The target is the surface-adhesin protein E-like domain-containing protein from unclassified Rhodocyclales.

Target sequence: MRKAILMVLLTAMCSRAMADWVAIDDASYGRTYVNPGTISKSGELVKVWELIDLKQSREHEGKSFFSFTSEVEYDCVRKTFQVLNTAGLTEHMAKGEVIAGGAGPRQWRPVTGGTAAERSWRFVCGKK

Starting nanobody, numbered sequentially along the chain: QVQLVESGGGLVQPGGSLRLSCAASGFTFDDYAMSWVRQAPGEGFEWVSSISRDGSTSDGDSAKGRFTTSRDDAKNTLYLQMSNLQPEDTGVYYCATGFDFGSYYLILSWGQGTQVTVSS

A model of the two together, with the target as the first chain:
């Protein structure tokens, strides 16, 4: 089975379950996913939950993170985003226990080309 | 325990400069991303800048062209060089540590802040 076929199948099944994650980026530090079931639109603004599944764990105060989630809000017109909430988790794919996180400072930042934020913005805002 | 202690704030006139420092202890400093965040009286928190483990910086709108963020991993210290300060830059400036992942930062700990006041 080719990996491309597997990714298409996982993407389709993830979207249907509302708790499923859709891969949008693959970087040296990890893979980034969006959860389409969490998309919430209000005018030009779109909120979504995103996940970074780490390729190498990170340590904080004697515990290891294996994944990291964020609630992100995109301005689809201005092409900007802000992070509303974050959490670090002890297992891959947002499983295990939350060991770090909370609401952080909010500031609209530009969606920069070639980043995971751009790929997510295209996904949630229906852009190419 | 993680400790972040900001210093270097004060009163300056518009157009002035300040250099803020944040002394960090209780963790392996060079494993963490660092950020500057500020809060004006009665306002929410505003992200000023972040600096990754490798020294790459990402600036908020308020910082572009006026503020320079740097880190000295040997001294466990984060710096913010501010120039051309304006009354809108008045606030408490906080040092924060966390992890960065591409465009996102997970903030884990904050300092107590240092006051910057820009008044004519």
């Amino acid at each position: 089975m080719r990996k491309a076929i597997l990714m298409v199948l996982l993407t389709a099944m993830c979207s249907r379950a509302m708790a499923d994650w859709v891969a949008i980026d693959d970087a040296s530090y990890g893979r980034t996913y969006v959860n389409p079931g969490t998309i919430s639109k209000s005018g030009e603004l779109v909120k979504v939950w995103e996940l970074i599944d780490l390729k190498q764990s990170r340590e904080h105060e004697g515990k290891s993170f294996f994944s990291f989630t964020s609630e992100v809000e995109y301005d689809c017109v201005r092409k900007t985003f802000q992070v509303l909430n974050t959490a670090g988790l002890t297992e891959h794919m947002a499983k295990g226990e939350v060991i770090a996180g909370g609401a952080g400072p909010r500031q609209w930042r530009p969606v920069t080309g070639g980043t995971a934020a751009e790929r997510s913005w295209r996904f949630v805002c229906g852009k190419k | 325990q993680v400790q972040l202690v900001e210093s270097g704030g004060g009163l300056v006139q518009p157009g002035g400069s300040l250099r803020l420092s944040c002394a960090a202890s209780g963790f392996t400093f060079d494993d963490y991303a660092m950020s500057w965040v500020r809060q004006a009286p009665g306002e929410g928190f505003e992200w000023v800048s972040s600096i990754s483990r490798d020294g790459s910086t990402s600036d908020g709108d308020s910082a572009k062209g006026r503020f320079t963020t740097s880190r000295d991993d040997a001294k466990n210290t984060l710096y913010l060089q501010m120039s051309n300060l304006q009354p809108e830059d008045t606030g408490v400036y906080y040092c924060a540590t966390g992890f960065d992942f591409g465009s996102y930062y997970l903030i884990l700990s904050w300092g107590q802040g240092t006051q910057v006041t820009v008044s004519s």

All structures and effects come from comparing predicted interfaces, and none is measured.

The first design puts leucine in place of binder Tyr32 in CDR1 and aspartate in place of Gly102 in CDR3. Predicted affinity is roughly maintained, and the parent sequence stands. Leucine loses a hydrogen bond to the backbone of target Glu59. Aspartate gains one to target Tyr29 but approaches the like charge of Asp25, so gains and losses may cancel.

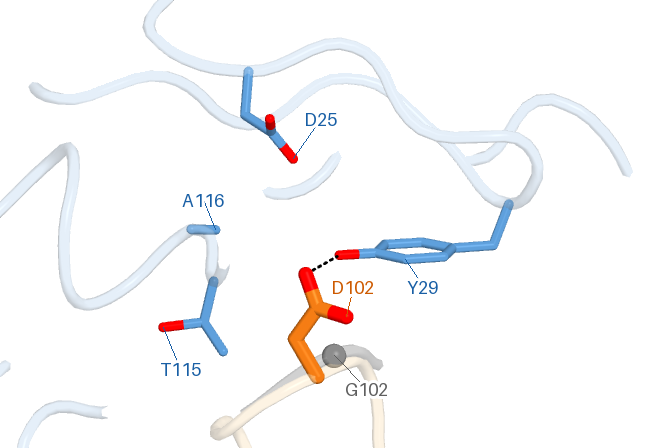
Aspartate (new, orange) in place of Gly102 (old, gray), with target Asp25, Tyr29, Thr115 and Ala116 in blue. These views use one predicted model apiece and draw its polar contacts as dashes; some don't hold up in repeat predictions, and the text doesn't count them.

When the binder takes aspartate in place of Ser58 in CDR2 and asparagine in place of Ser109 in CDR3, binding is predicted to strengthen. Neither serine has a steady partner, whereas Asp58 forms a salt bridge with target Arg109 and Asn109 hydrogen-bonds to target His60. Binder Tyr32 also settles against that histidine. Either mutation could supply the gain, and both enter the parent sequence.

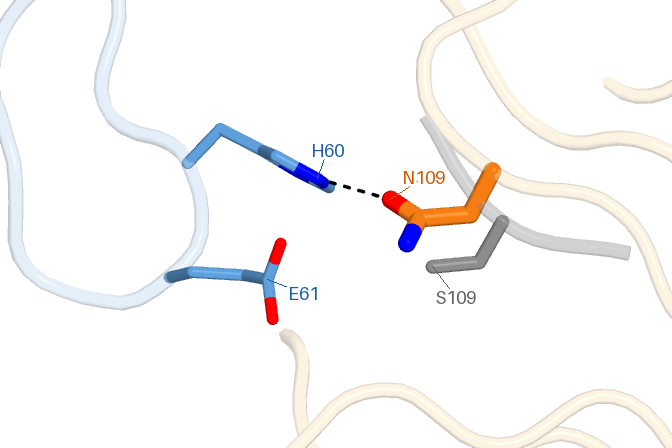
Asparagine in place of Ser109, with target His60 and Glu61.

The variant with serine in place of binder Asp58 and isoleucine in place of Phe99 in CDR3 is expected to bind far less tightly than the parent sequence. It gives up the salt bridge and a ring lying against target Arg58, Phe65 and Phe68. No reliable complex emerges, and the two losses cannot be separated.

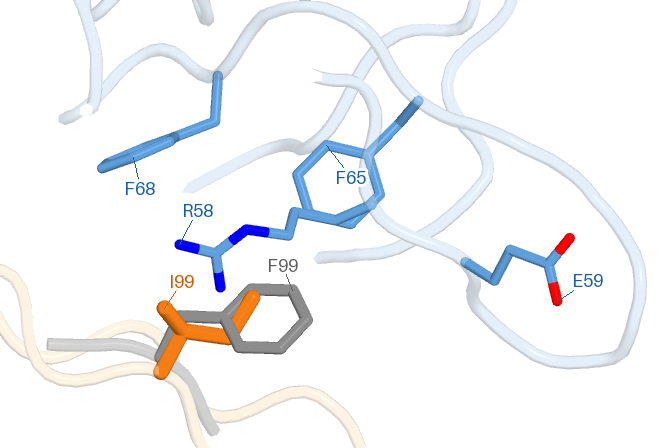
Isoleucine in place of Phe99, with target Arg58, Phe65 and Phe68.

The next design has histidine in place of binder Tyr32 and valine in place of Phe99. Predicted affinity worsens sharply. In the parent sequence, Tyr32 hydrogen-bonds to target His60 and the Glu59 backbone, while Phe99 meets the target's phenylalanines. The shorter replacements may not reach these partners, although their placement is uncertain.

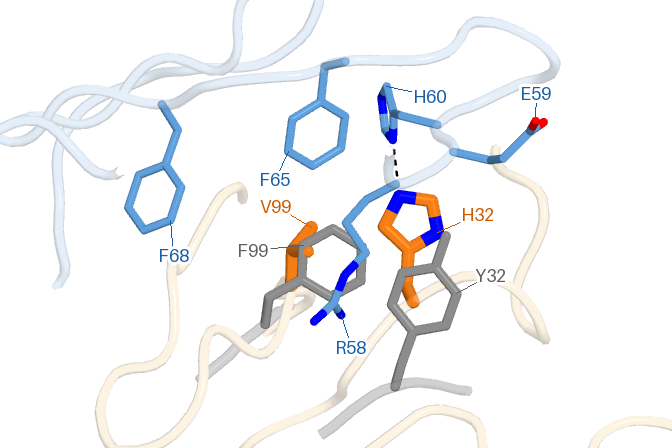
Valine in place of Phe99 and histidine in place of Tyr32, with target Glu59, His60, Phe65 and Phe68.

With glutamate in place of binder Ser103 in CDR3, modelled binding strengthens greatly. Glutamate keeps the serine's contact with target Phe81 and its backbone hydrogen bond to target Arg109. It trades a hydrogen bond to target Thr115 for one to the backbone of Ala117, which it also rests against. The longer, charged side chain plausibly suits the exposed backbone amides where this helix begins. The mutation is carried forward.

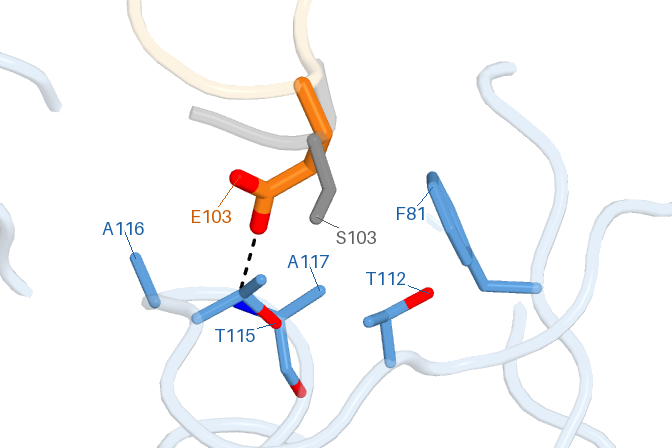
Glutamate in place of Ser103, with target Phe81, Thr115, Ala116 and Ala117.

A design with phenylalanine in place of binder Tyr32 and lysine in place of Arg53 in CDR2 is predicted to bind much less tightly than the parent sequence. Lacking the hydroxyl, Phe32 loses the hydrogen bond to target His60 and only grazes it. Binder Asp31 also loses its backbone hydrogen bond with target Arg58. Lysine avoids the like-charge approach to that arginine but finds no stable partner. A loosened CDR1 may be responsible, though neither mutation is isolated.

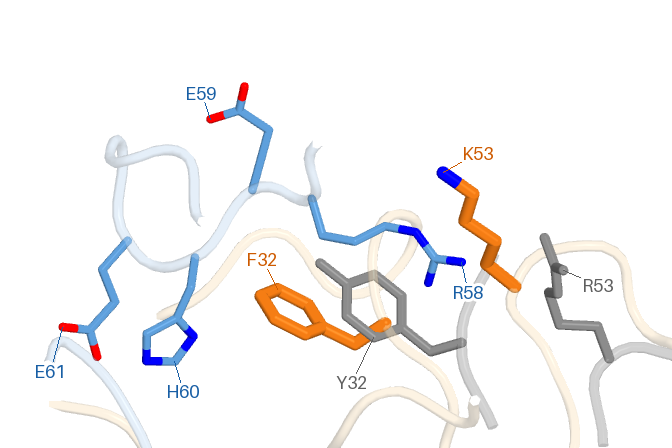
Phenylalanine in place of Tyr32 and lysine in place of Arg53, with target Arg58 through Glu61.

Leucine in place of binder Phe99 is paired with serine in place of Glu103. Computed affinity falls steeply, and the binding mode becomes uncertain. The design removes both the ring contacting target Arg58, His60 and Phe65 and the carboxylate bonded to the target's Ala117 backbone. The earlier serine-to-glutamate comparison suggests that the reversion contributes, leaving leucine's own effect unknown.

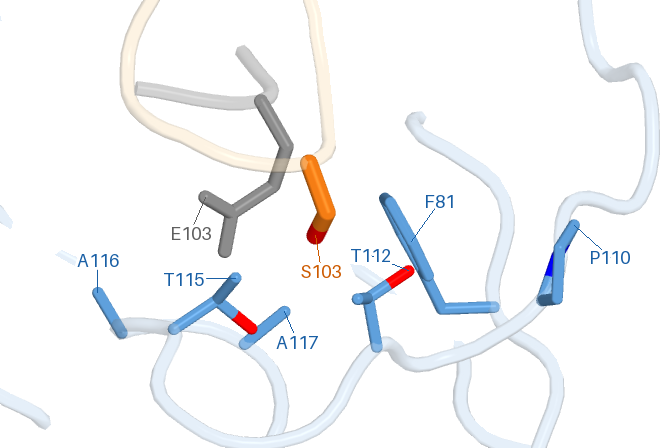
Serine in place of Glu103, with target Phe81, Thr115, Ala116 and Ala117.

When leucine is introduced in place of binder Tyr104 in CDR3, binding is expected to persist about unchanged. Tyrosine hydrogen-bonds to target Glu50 and Tyr74 and touches Phe68, Phe81 and Val83, while leucine keeps only the Phe68 contact. Contacts elsewhere are both gained and lost, so the tolerance has no clear explanation. The parent sequence keeps tyrosine.

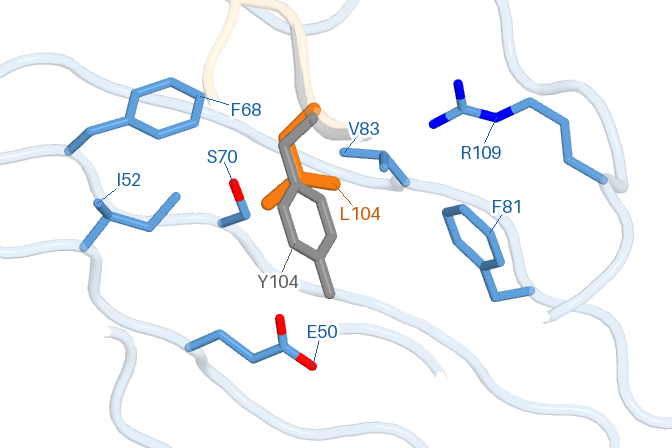
Leucine in place of Tyr104, with target Glu50, Phe68, Phe81 and Val83.

The variant with tyrosine in place of binder Glu103 is predicted to bind far more weakly than the parent sequence. It cannot be placed on the target with confidence. A bulky, neutral ring probably cannot reproduce the carboxylate's fit against the backbone of target Ala117.

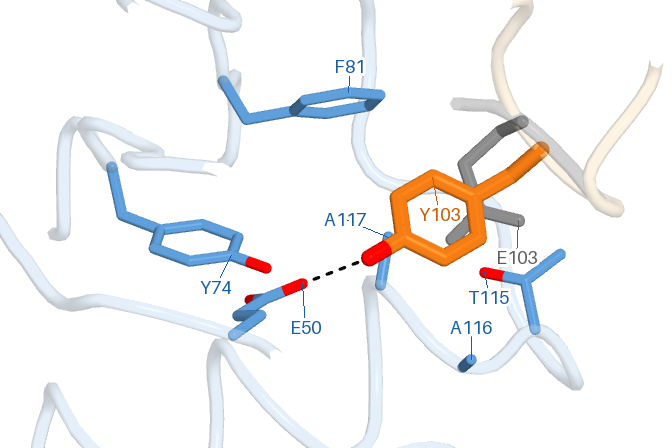
Tyrosine in place of Glu103, with target Phe81, Thr115, Ala116 and Ala117.

Another design carries phenylalanine in place of binder Leu106 in CDR3. Predicted affinity improves. Where leucine touches target Phe65, the ring lies against Ile52, Phe68 and Thr86 on the target's strands, probably covering this largely nonpolar surface more fully. Binder Glu103 also gains a hydrogen bond to the backbone of target Ala116. Phe106 joins the parent sequence.

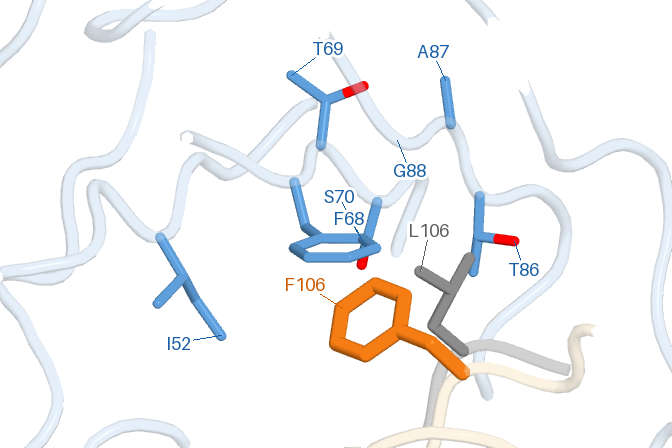
Phenylalanine in place of Leu106, with target Ile52, Phe68 and Thr86.

With asparagine in place of binder Tyr104 and glutamine in place of Phe106, binding is expected to weaken greatly. The original rings together cover target Ile52, Phe68, Val83 and Thr86. Polar amides seem poorly suited to that surface, but there is no dependable structure, and either mutation could dominate.

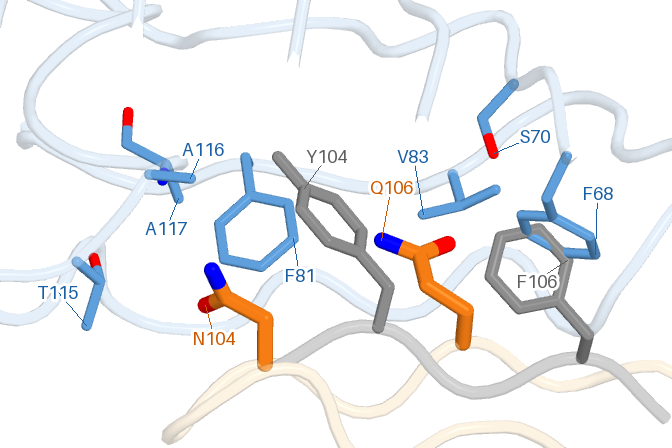
Asparagine in place of Tyr104 and glutamine in place of Phe106, with target Phe68, Phe81 and Val83.

The design with proline in place of binder Phe101 in CDR3 is predicted to hold the target much less tightly than the parent sequence does. Phenylalanine nestles among target Tyr29, Ile52, Leu54, Arg58 and Phe68. Proline removes that ring and restricts the loop backbone, either of which could explain why no convincing complex is found.

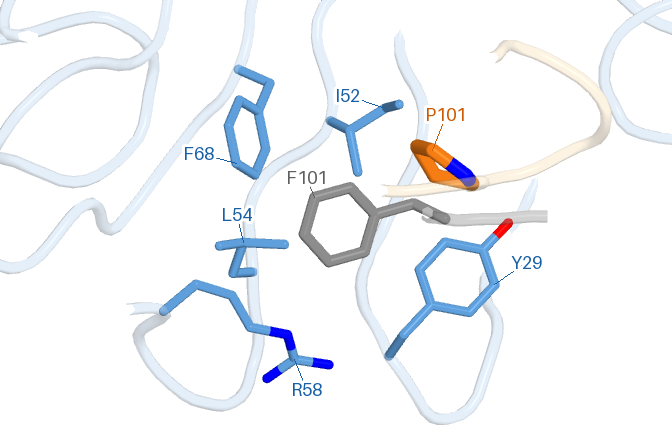
Proline in place of Phe101, with target Tyr29, Ile52, Leu54, Arg58 and Phe68.

Lysine in place of binder Phe99 is tested alone. Modelled affinity drops sharply, with no well-defined binding mode. The phenylalanine sits against target Arg58, His60, Phe65 and Phe68. Lysine presumably sacrifices this aromatic packing while bringing a positive charge near the arginine.

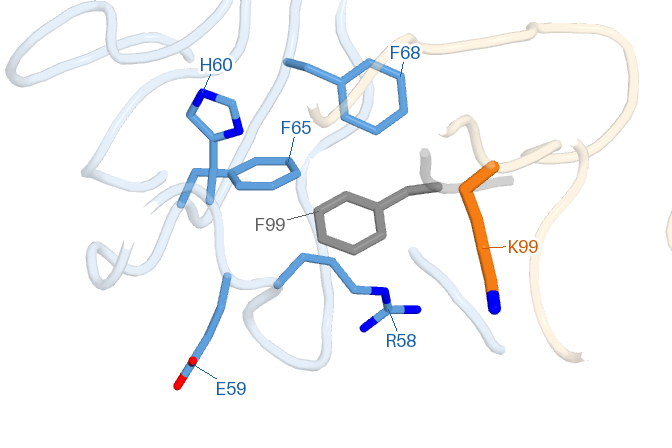
Lysine in place of Phe99, with target Arg58, His60, Phe65 and Phe68.

When phenylalanine stands in place of binder Tyr104, predicted binding stays about level. The hydrogen bond to target Glu50 disappears, but the ring retains target Ile52 and Val83 and adds Phe81 and Ala117. Together with the leucine result, this suggests that nonpolar contact suffices here. The mutation is not retained.

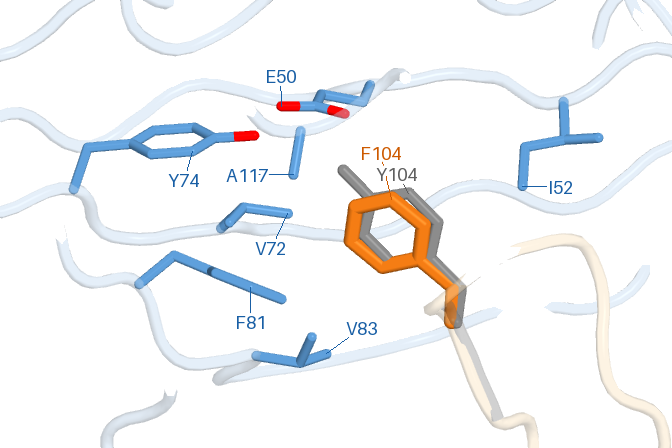
Phenylalanine in place of Tyr104, with target Glu50, Ile52, Phe81 and Val83.

The variant with asparagine in place of binder Asp31 and threonine in place of Tyr32, both in CDR1, is expected to bind far less tightly than the parent sequence. The original pair hydrogen-bonds along target Arg58, Glu59 and His60. Threonine may be too short, or the lost negative charge may matter near the arginine. The modelled complex is too uncertain to decide.

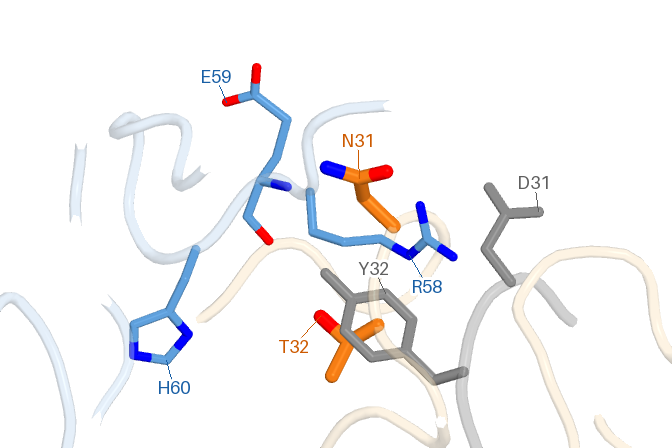
Threonine in place of Tyr32 and asparagine in place of Asp31, with target Arg58, Glu59 and His60.

A further design puts tyrosine in place of both binder Phe99 and Gly102. Predicted affinity worsens greatly, and no trustworthy arrangement results. An added hydroxyl may fit poorly among target Arg58, His60, Phe65 and Phe68. Alternatively, a large ring may strain the loop where glycine only brushes target Tyr29.

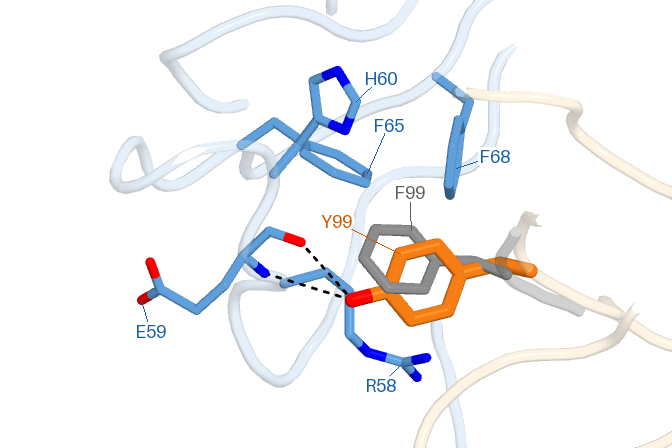
Tyrosine in place of Phe99, with target Arg58, His60, Phe65 and Phe68.

The best design overall carries aspartate in place of Ser58, glutamate in place of Ser103, phenylalanine in place of Leu106 and asparagine in place of Ser109. Its interface is modelled with confidence, and its predicted binding is far stronger than that of the starting nanobody.

Final sequence: QVQLVESGGGLVQPGGSLRLSCAASGFTFDDYAMSWVRQAPGEGFEWVSSISRDGSTDDGDSAKGRFTTSRDDAKNTLYLQMSNLQPEDTGVYYCATGFDFGEYYFILNWGQGTQVTVSS

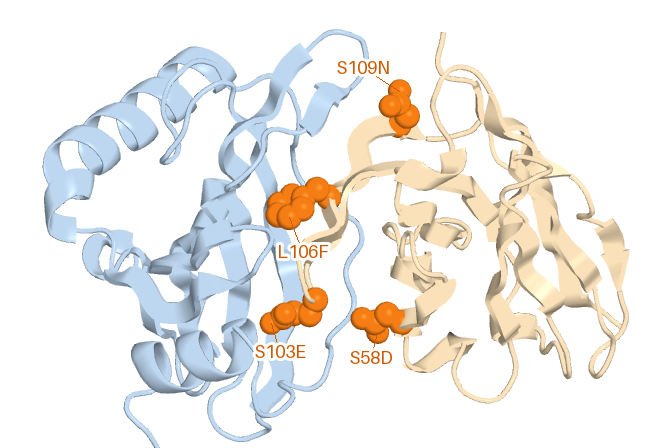
The final complex, with the target pale blue, the binder pale orange and side chains that differ from the start as orange spheres.

The predictions favor a binder whose CDR3 presents phenylalanines at 99, 101 and 106 to the strand surface around target Ile52, Phe65 and Phe68. Binder position 104 accepts tyrosine, phenylalanine or leucine. At binder position 103, glutamate reaches the helical backbone of target Ala116 and Ala117 and is strongly preferred to serine or tyrosine. Binder Asp58 and Asn109 are favored as a pair, facing target Arg109 and His60 respectively. The binder's Asp31 and Tyr32 line target Arg58 through His60, while its framework residues Val37, Phe45, Trp47 and Trp110, never varied, contact target Pro105.

The predictions disfavor lysine at binder position 99 and proline at 101. On the weaker evidence of paired mutations, they also discourage aliphatic residues or tyrosine at 99, polar amides at 104 and 106, and replacing Tyr32 once it hydrogen-bonds to target His60.